Tuning a minibinder against a Mycoplasmatota methyltransferase

The target is a methyltransferase from Mycoplasmatota, possibly a single domain of the full protein. The site lies toward the C-terminal end of this sequence, where an exposed strand is flanked by helices bearing aromatic, aliphatic and charged side chains.

Target sequence: MNFVIKNVDCLEYIKELKNKYNKPIFDAIITDPPYNISKKNNFETIGRKGIDFGLWDYGFDQISWIKEASTLLKEGGSIIIFNDWKNFGEISRTLEELNFEIKDLIRWIKNNPMPRNIDRRYVTDFELAIWAVKGNEKWTFNRPSNNKYRRPEFIYPIVPKSENKIHPTQKNVSLLEELIAIHTNKNDLIFDPFMGSGSTCIAALKEGRRFMGCEISKEYFEKAERRINRFWMNNFGKFIEVNRSPLYYLGDKYKLIPQIASNFPEKIETFYDIFAGGVFII

Starting minibinder, 63 residues: DKIPIPIYPGMPREELIESLRILIAAAKQDGDEDLARALEELLRQAENGDSVAEVARKVIALY

Backbone model:
């Protein structure tokens, strides 16, 4: 199979994978973990706030998932982490402690930024990802042969709501396709422990790579799963049309309705009219 | 009055098996014994743990 996705916490999934394979399996990690370090709620008796100011864990723990995921990344494999620039100090330090070499800071330049506070601040027109390589081995960098050199700048629009945005931080698929083409080879296995909307999975599949990923939110996971299954149908699948008559008495006819409802809701009206006047639509 | 049966390489194995059973029943009712036999072999492959992606592609190729 070209992809595996799970509705699970990434640390639990990584533990499962370590037990199953007991060796590095990923050629690359390309991911967009939570970028906000929420202040720790004032658990009022944390007496070390001032003393451990630089060591405070104010929300999502970047250190633990990087540590655990790095053990599944092959030597010479790339890790690409999108995040808020404020977090890259901690992220880069963690990567260096794990024997990664920081290679660059990748910039996604938005050609349709949303102006905010134009009289008081610059318009934010980019998002950032840190690129590092595990160990000292040769790494993949596929420069397009018709370009003299590559700058770490990628110009792509944000994903608007009118384009069926299913996740608040959904990344542009074309951006991820280009990153995947540069940093991986055909059939490479890409890991995204924070898959969100599934954009990295779709980009990997479009580029002929394999994918594994997880999403802790059941709601976002189900939306991503539907999006990925529709991608497969639209690009590599077929609706095979059969005559209604053989299905009228088929014992399994009701199992088809949940399958269609989950992934292809626009087809439900057809099944509603055919099978039983639609009594089984969710 | 046609029913769209989805076949795609990334589908769950259980859904591929269910779609195959429907396609077999349809082929038998249409009197297409060659198609029904081909689909029955692909169902056996899916049930025996063969690659879903490969079986799905072979199903699509029959149409």
């Amino acid at each position: 199979m070209n992809f595996v996705i799970k509705n699970v916490d990434c640390l639990e999934y990584i533990k499962e994978l370590k037990n199953k394979y007991n060796k590095p399996i990923f050629d690359a990690i390309i991911t967009d973990p939570p970028y906000n370090i929420s202040k720790k709620n004032n658990f009022e008796t944390i007496g070390r706030k001032g003393i451990d100011f630089g060591l405070w864990d104010y929300g999502f723990d970047q250190i633990s998932w990087i540590k655990e995921a790095s053990t599944l990344l092959k030597e010479g494999g790339s890790i690409i982490i999108f995040n808020d620039w404020k977090n890259f100090g901690e992220i880069s330090r963690t990567l260096e402690e794990l024997n990664f070499e920081i290679k660059d800071l990748i910039r996604w330049i938005k050609n349709n930024p949303m102006p905010r506070n134009i009289d008081r601040r610059y318009v934010t027109d980019f998002e950032l990802a840190i690129w590092a390589v595990k160990g000292n081995e040769k790494w993949t960098f596929n420069r397009p042969s018709n370009n003299k050199y590559r700058r770490p700048e990628f110009i792509y629009p944000i994903v608007p709501k009118s384009e069926n945005k299913i996740h608040p931080t959904q990344k542009n698929v074309s951006l991820l396709e280009e990153l995947i083409a540069i940093h991986t080879n055909k059939n490479d296995l890409i890991f995204d422990p924070f898959m969100g909307s599934g954009s990295t999975c779709i980009a990997a599949l479009k580029e002929g790579r394999r994918f594994m990923g997880c999403e802790i939110s059941k709601e976002y996971f189900e939306k991503a799963e539907r999006r990925i299954n529709r991608f497969w149908m639209n690009n590599f699948g077929k609706f095979i049309e059969v005559n209604r008559s053989p299905l009228y008495y088929l014992g399994d006819k009701y199992k088809l309705i949940p399958q269609i409802a989950s992934n292809f809701p626009e087809k439900i009206e057809t099944f509603y009219d055919i099978f039983a006047g639609g009594v089984f639509i969710i | 009055d046609k029913i769209p049966i989805p076949i795609y390489p990334g589908m769950p194995r259980e859904e591929l098996i269910e779609s195959l059973r429907i396609l077999i029943a349809a082929a038998k009712q249409d009197g297409d014994e060659d198609l029904a036999r081909a689909l029955e072999e692909l169902l056996r492959q899916a049930e025996n743990g063969d690659s879903v992606a490969e079986v799905a592609r072979k199903v699509i190729a029959l149409y």

All structures and binding effects here are computed predictions, not experimental findings. Each variant is built on, and compared with, the best design so far, which I call the reference. Substitutions are always in the binder, and residues numbered above 200 are always the target's.

The first variant combines P9V and E18Y. P9 sits in a loop against the target's W232 and F236, while E18, on helix 1, touches K255 and lies near the like-charged D252. The variant's predicted affinity for the target decreases. V9 adds a backbone hydrogen bond to F236 and Y18 bonds to the backbone of D252 and K253, but the binder's Y8 loses N229. Losing proline's rigidity may cost more than the new bonds return.

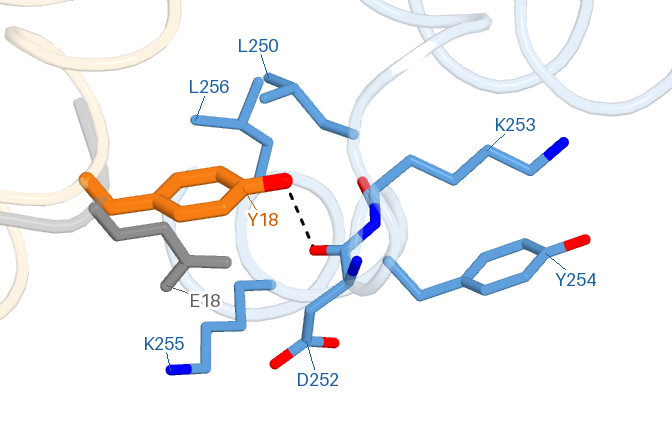
E18Y near target D252, K253, K255 and L256, with the old side chain gray, the new one orange and target residues blue. Only one of the repeated predictions is pictured each time, with dashes for its possible hydrogen bonds; some don't hold up in repeat predictions, and the text doesn't count them.

Next come P4A and E18L. P4, in the binder's strand, rests against F239, T270 and F271, and E18 against K255. The binder bearing both is predicted to underperform the reference by a wide margin. It cannot be placed reliably on the target, perhaps because alanine covers the two aromatic rings poorly, though L18 may contribute.

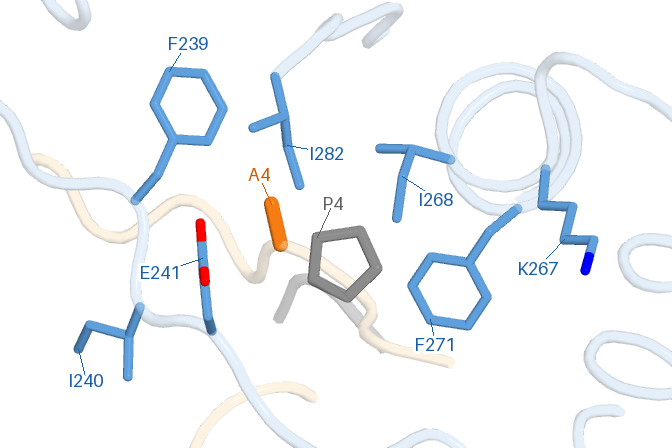
P4A with target F239, K267 and F271.

K2R changes a strand residue lying against E241, and E15L a helix 1 residue touching Q259. The prediction: a better binder. Both new side chains keep the same partners, so the contacts do not explain the gain. This variant becomes the reference.

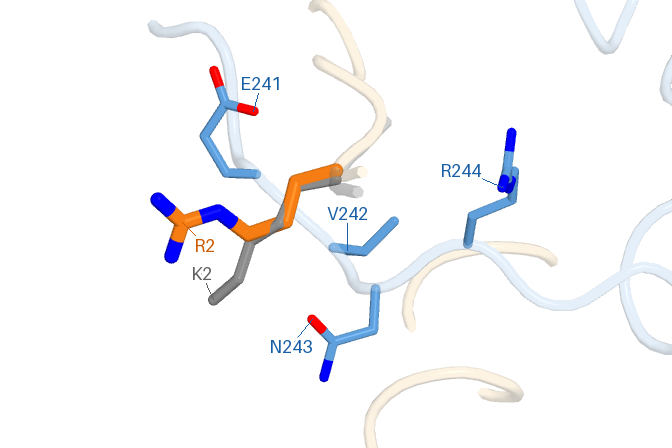
K2R beside target E241 through R244.

I3K and Y63A alter opposite ends of the chain. I3 pairs its backbone with V242 and contacts R244, F271 and I274, while Y63 hydrogen-bonds to K238 and leans on I240. Together the substitutions greatly weaken predicted affinity. No dependable complex emerges, plausibly because a charge enters a greasy patch while I240 loses cover.

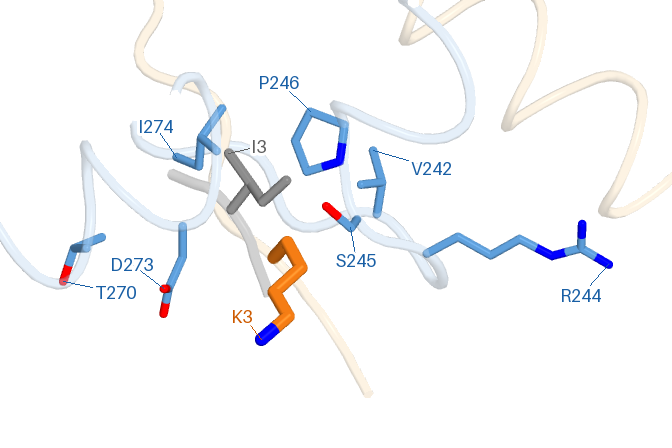
I3K with target V242, R244 and I274.

R2K restores lysine beside E241, and E18T shortens a residue that now hydrogen-bonds to the backbone of K255 and L256. Computed affinity is roughly maintained, so the reference stays. K2 adds contact with V242, T18 only grazes the target, and the binder's D1 loses its backbone bond to R244. The glutamate's hydrogen bonds appear dispensable.

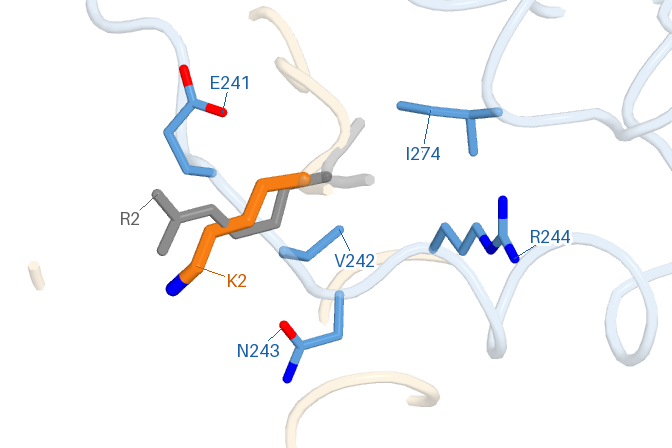
R2K near target E241, V242 and N243.

D1A is paired with R57Y. D1 makes that backbone bond to R244, and R57, on helix 3, just reaches the target's M1. In the model, this binder underperforms the reference. A1 keeps the bond and Y57 merely brushes the target's N2 and W232, leaving no clear cause at the interface.

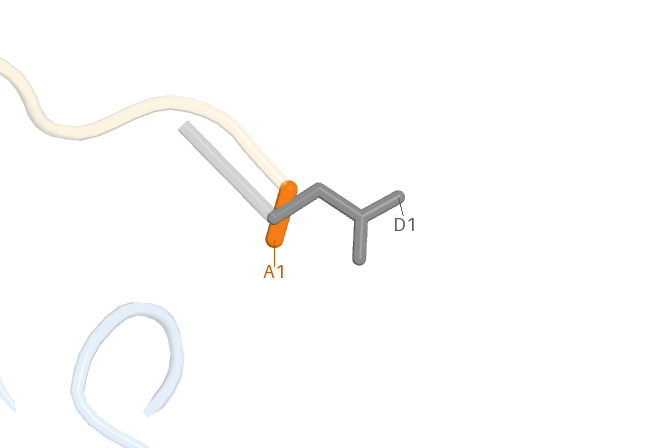
D1A, with the old binder overlaid on the new pose and no target residue near enough to draw.

L23D and V59L both concern the target's I240, which L23 contacts from helix 1 and V59 skims from helix 3. The expected result: a much worse binder. Its position on the target is unresolved. Burying aspartate against a hydrophobic side chain is the likelier culprit, although V59L is not tested alone.

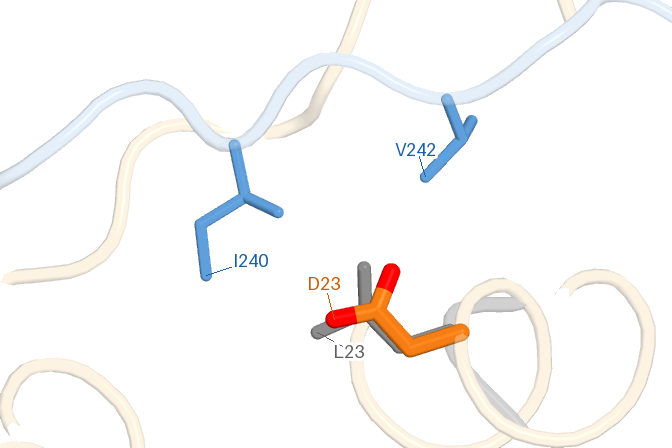
L23D overlaid on the reference pose, with target I240 and V242.

I3S and I7Y both fall in the strand. I3 lies against R244, F271 and I274, while I7 pairs with the K238 backbone and touches I240. The combination sharply weakens modelled affinity and yields no trustworthy placement. Serine may be too small and polar for its patch, and tyrosine too bulky for the paired strands.

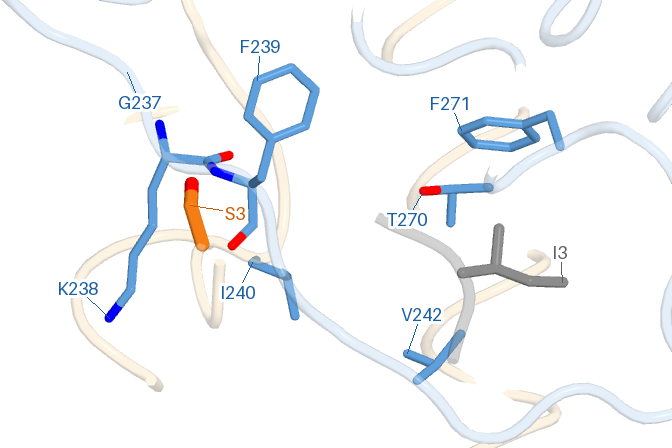
I3S overlaid on the reference pose, with target V242, T270 and F271.

R2N and P9I replace the residue beside E241 and the proline against W232 and F236. Predicted affinity decreases steeply. Yet the old contacts survive, the asparagine adds V242, and I9 gains a backbone bond to F236. Both variants that replace P9 gain this bond and still lose, which hints that proline helps shape the loop, though each carries a second substitution.

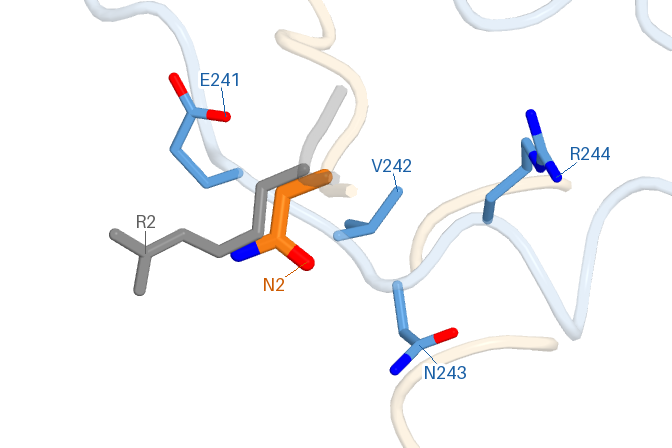
R2N alongside target E241, V242 and N243.

Another variant couples R2N, next to E241, with Y8A. Y8 reaches from the loop to N229, W232, M233 and F264. This binder is predicted to fall far short of the reference, and its binding geometry is uncertain. Removing so well surrounded a ring is probably costly, but R2N appears in both of these large losses and may share the blame.

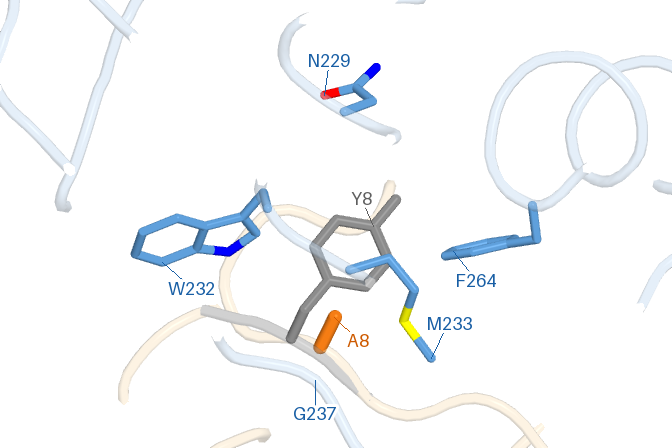
Y8A among target N229, W232, M233 and F264.

I3T and I60V each shrink an isoleucine, one against R244, F271 and I274, the other on helix 3 against G237 and K238. The computed outcome: a worse binder. T3 keeps the strand pairing and touches F271, I274 and F275, and V60 retains its partners. Threonine preserves the branched shape, but its hydroxyl probably suits these nonpolar neighbors poorly.

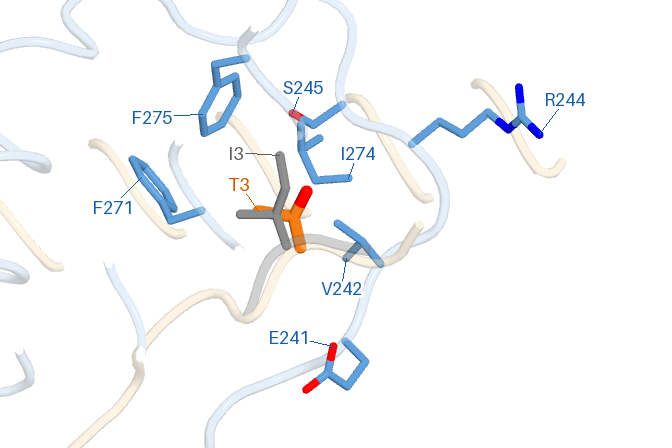
I3T with target V242, F271, I274 and F275.

R2Y puts a ring beside E241, and L23V trims the side chain touching I240. The pair leaves predicted affinity about as it is, and neither is carried forward. Y2 extends along E241, V242 and N243, V23 still meets I240, and the binder's D1, P4 and Y63 pick up contacts. Position 23 seems to tolerate a smaller side chain that stays nonpolar.

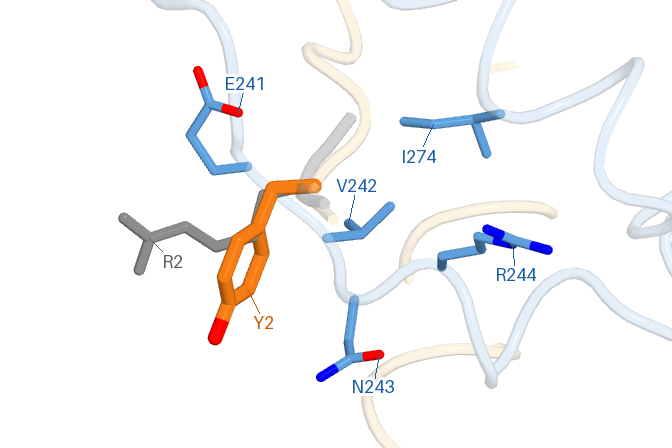
R2Y along target E241, V242 and N243.

D1E and I3L alter residues whose backbones bond to R244 and V242, respectively, with I3 also touching R244, F271 and I274. Modelled affinity decreases greatly. E1 gains a salt bridge to R244, while L3 loses its R244 contact but keeps the rest. That small change hardly explains the drop. Isoleucine's branching next to the backbone favors a strand, and leucine may support the pairing less well.

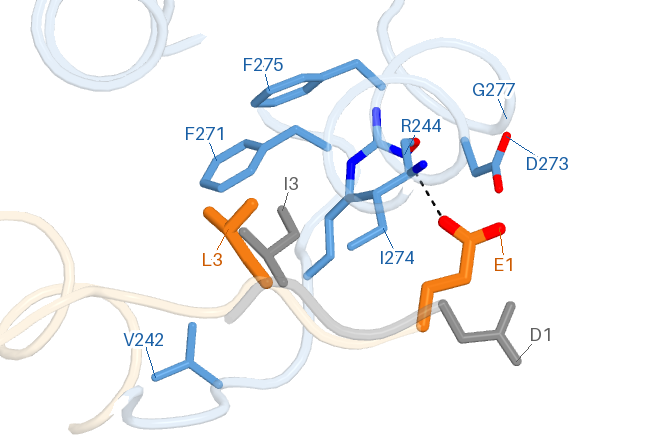
I3L and D1E with target V242, R244, F271 and I274.

I5M and I7V lie further along the strand. I5 pairs with the I240 backbone and touches V242, and I7 pairs with K238 and touches I240. The binder bearing them is expected to underperform the reference severely. No credible bound arrangement is found. Since valine keeps the branching, flexible methionine is my stronger suspect.

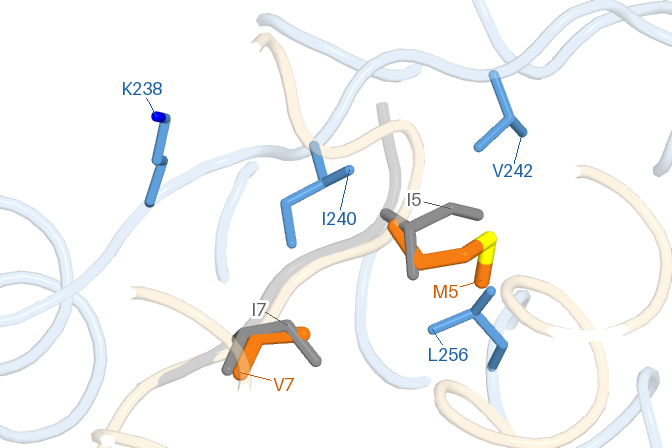
I5M and I7V overlaid on the reference pose, with target K238, I240, V242 and L256.

L15H and E18T both sit on helix 1, where L15 touches Q259 and E18 bonds to the backbone of K255 and L256. The prediction: a better binder, and the new reference. H15 stays against Q259 and T18 settles against D252. Elsewhere, the binder's Q29 gains a hydrogen bond to the R244 backbone as D1 loses its own. A small neutral residue may suit the acidic D252, but E18T brings no gain alongside R2K, so H15 or the combination may be what matters.

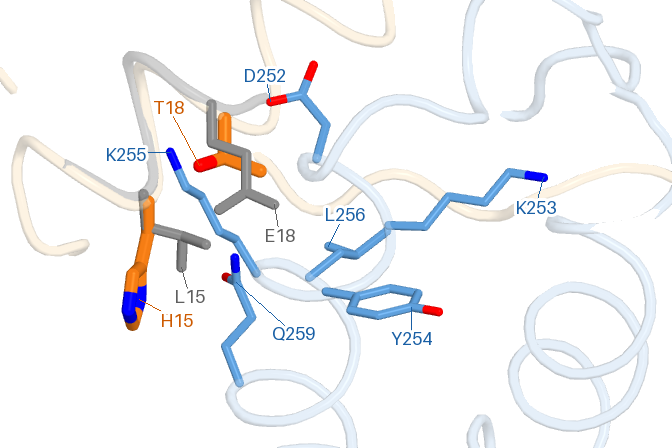
E18T and L15H with target D252, K255, L256 and Q259.

R2I and I5L return to the strand, where R2 now contacts E241 and V242, and I5 pairs with I240 and touches V242. They strongly weaken predicted affinity. L5 keeps its contacts and I2 retains only E241. Although D1 gains bonds to R244 and I3 reaches L247, P4 loses F271, P6 loses L256, and the binder's R21 loses a salt bridge to D252. A differently shaped side chain at position 5 may disturb how the whole binder seats.

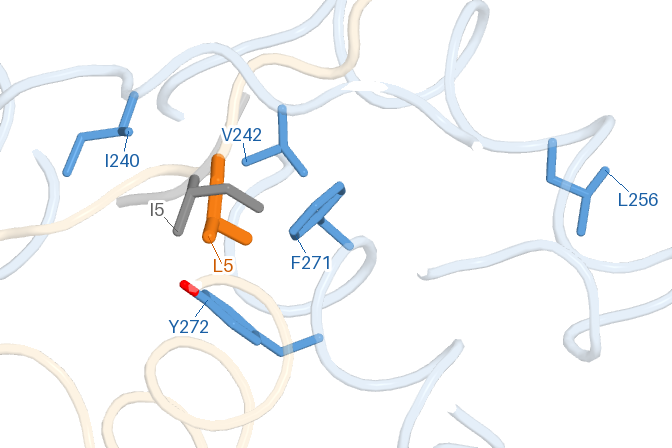
I5L among target I240, V242, L256 and F271.

Y8H changes the ring that meets N229, W232, M233 and F264, and I22L a helix 1 residue against Y248, D252 and L256. Computed affinity decreases. The binder shifts: H8 keeps only W232 and M233, L22 moves to L247, F271 and F275, and both I3 and P4 lose F271. Either substitution could be pulling the strand off its hydrophobic patch.

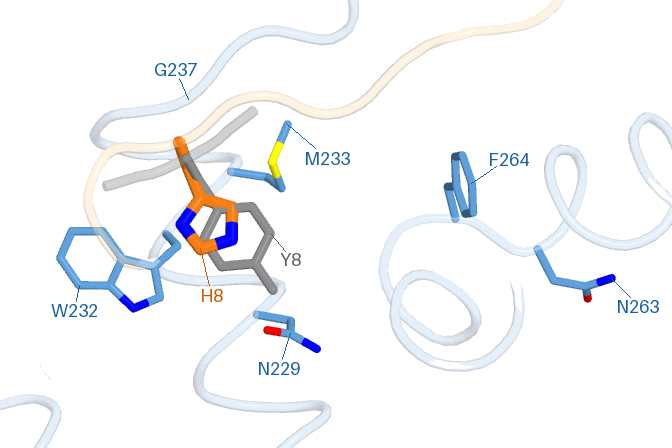
Y8H with target N229, W232, M233 and F264.

The best design overall is therefore the L15H and E18T variant, which differs from the start by K2R, E15H and E18T. It is predicted to bind far better than the start, and its interface is modelled with confidence.

Final sequence: DRIPIPIYPGMPREHLITSLRILIAAAKQDGDEDLARALEELLRQAENGDSVAEVARKVIALY

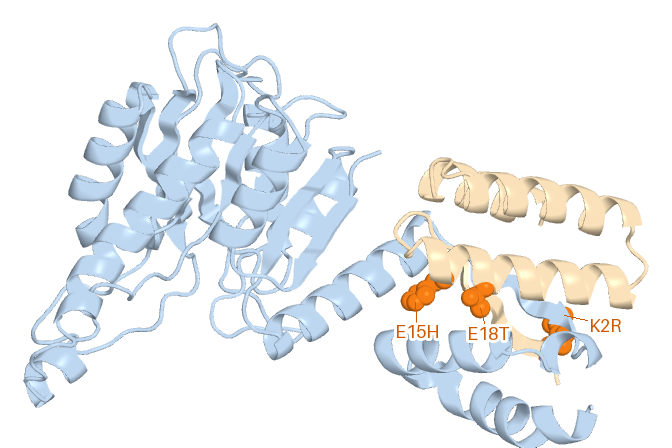
The final complex, with the target pale blue, the binder pale orange and the side chains that differ from the start as orange spheres.

Because substitutions come in pairs, lessons about single positions are inferences. The predictions favor a binder strand whose positions 3, 5 and 7 pair with the target's V242, I240 and K238, with isoleucine at each, since even conservative replacements accompany large losses. They favor keeping P4 against F239 and F271, a large aromatic at 8 reaching W232 and F264, and proline at 9.

Around that core, the favored design has isoleucine at 22, nonpolar cover for I240 from positions 23 and 63, and histidine at 15 together with threonine at 18, near where R21 pairs with D252. Position 2 appears to accept arginine, lysine or tyrosine. The predictions argue against polar residues at 3, a charge at 23, and trading the shape of the strand and loop for an extra hydrogen bond or salt bridge.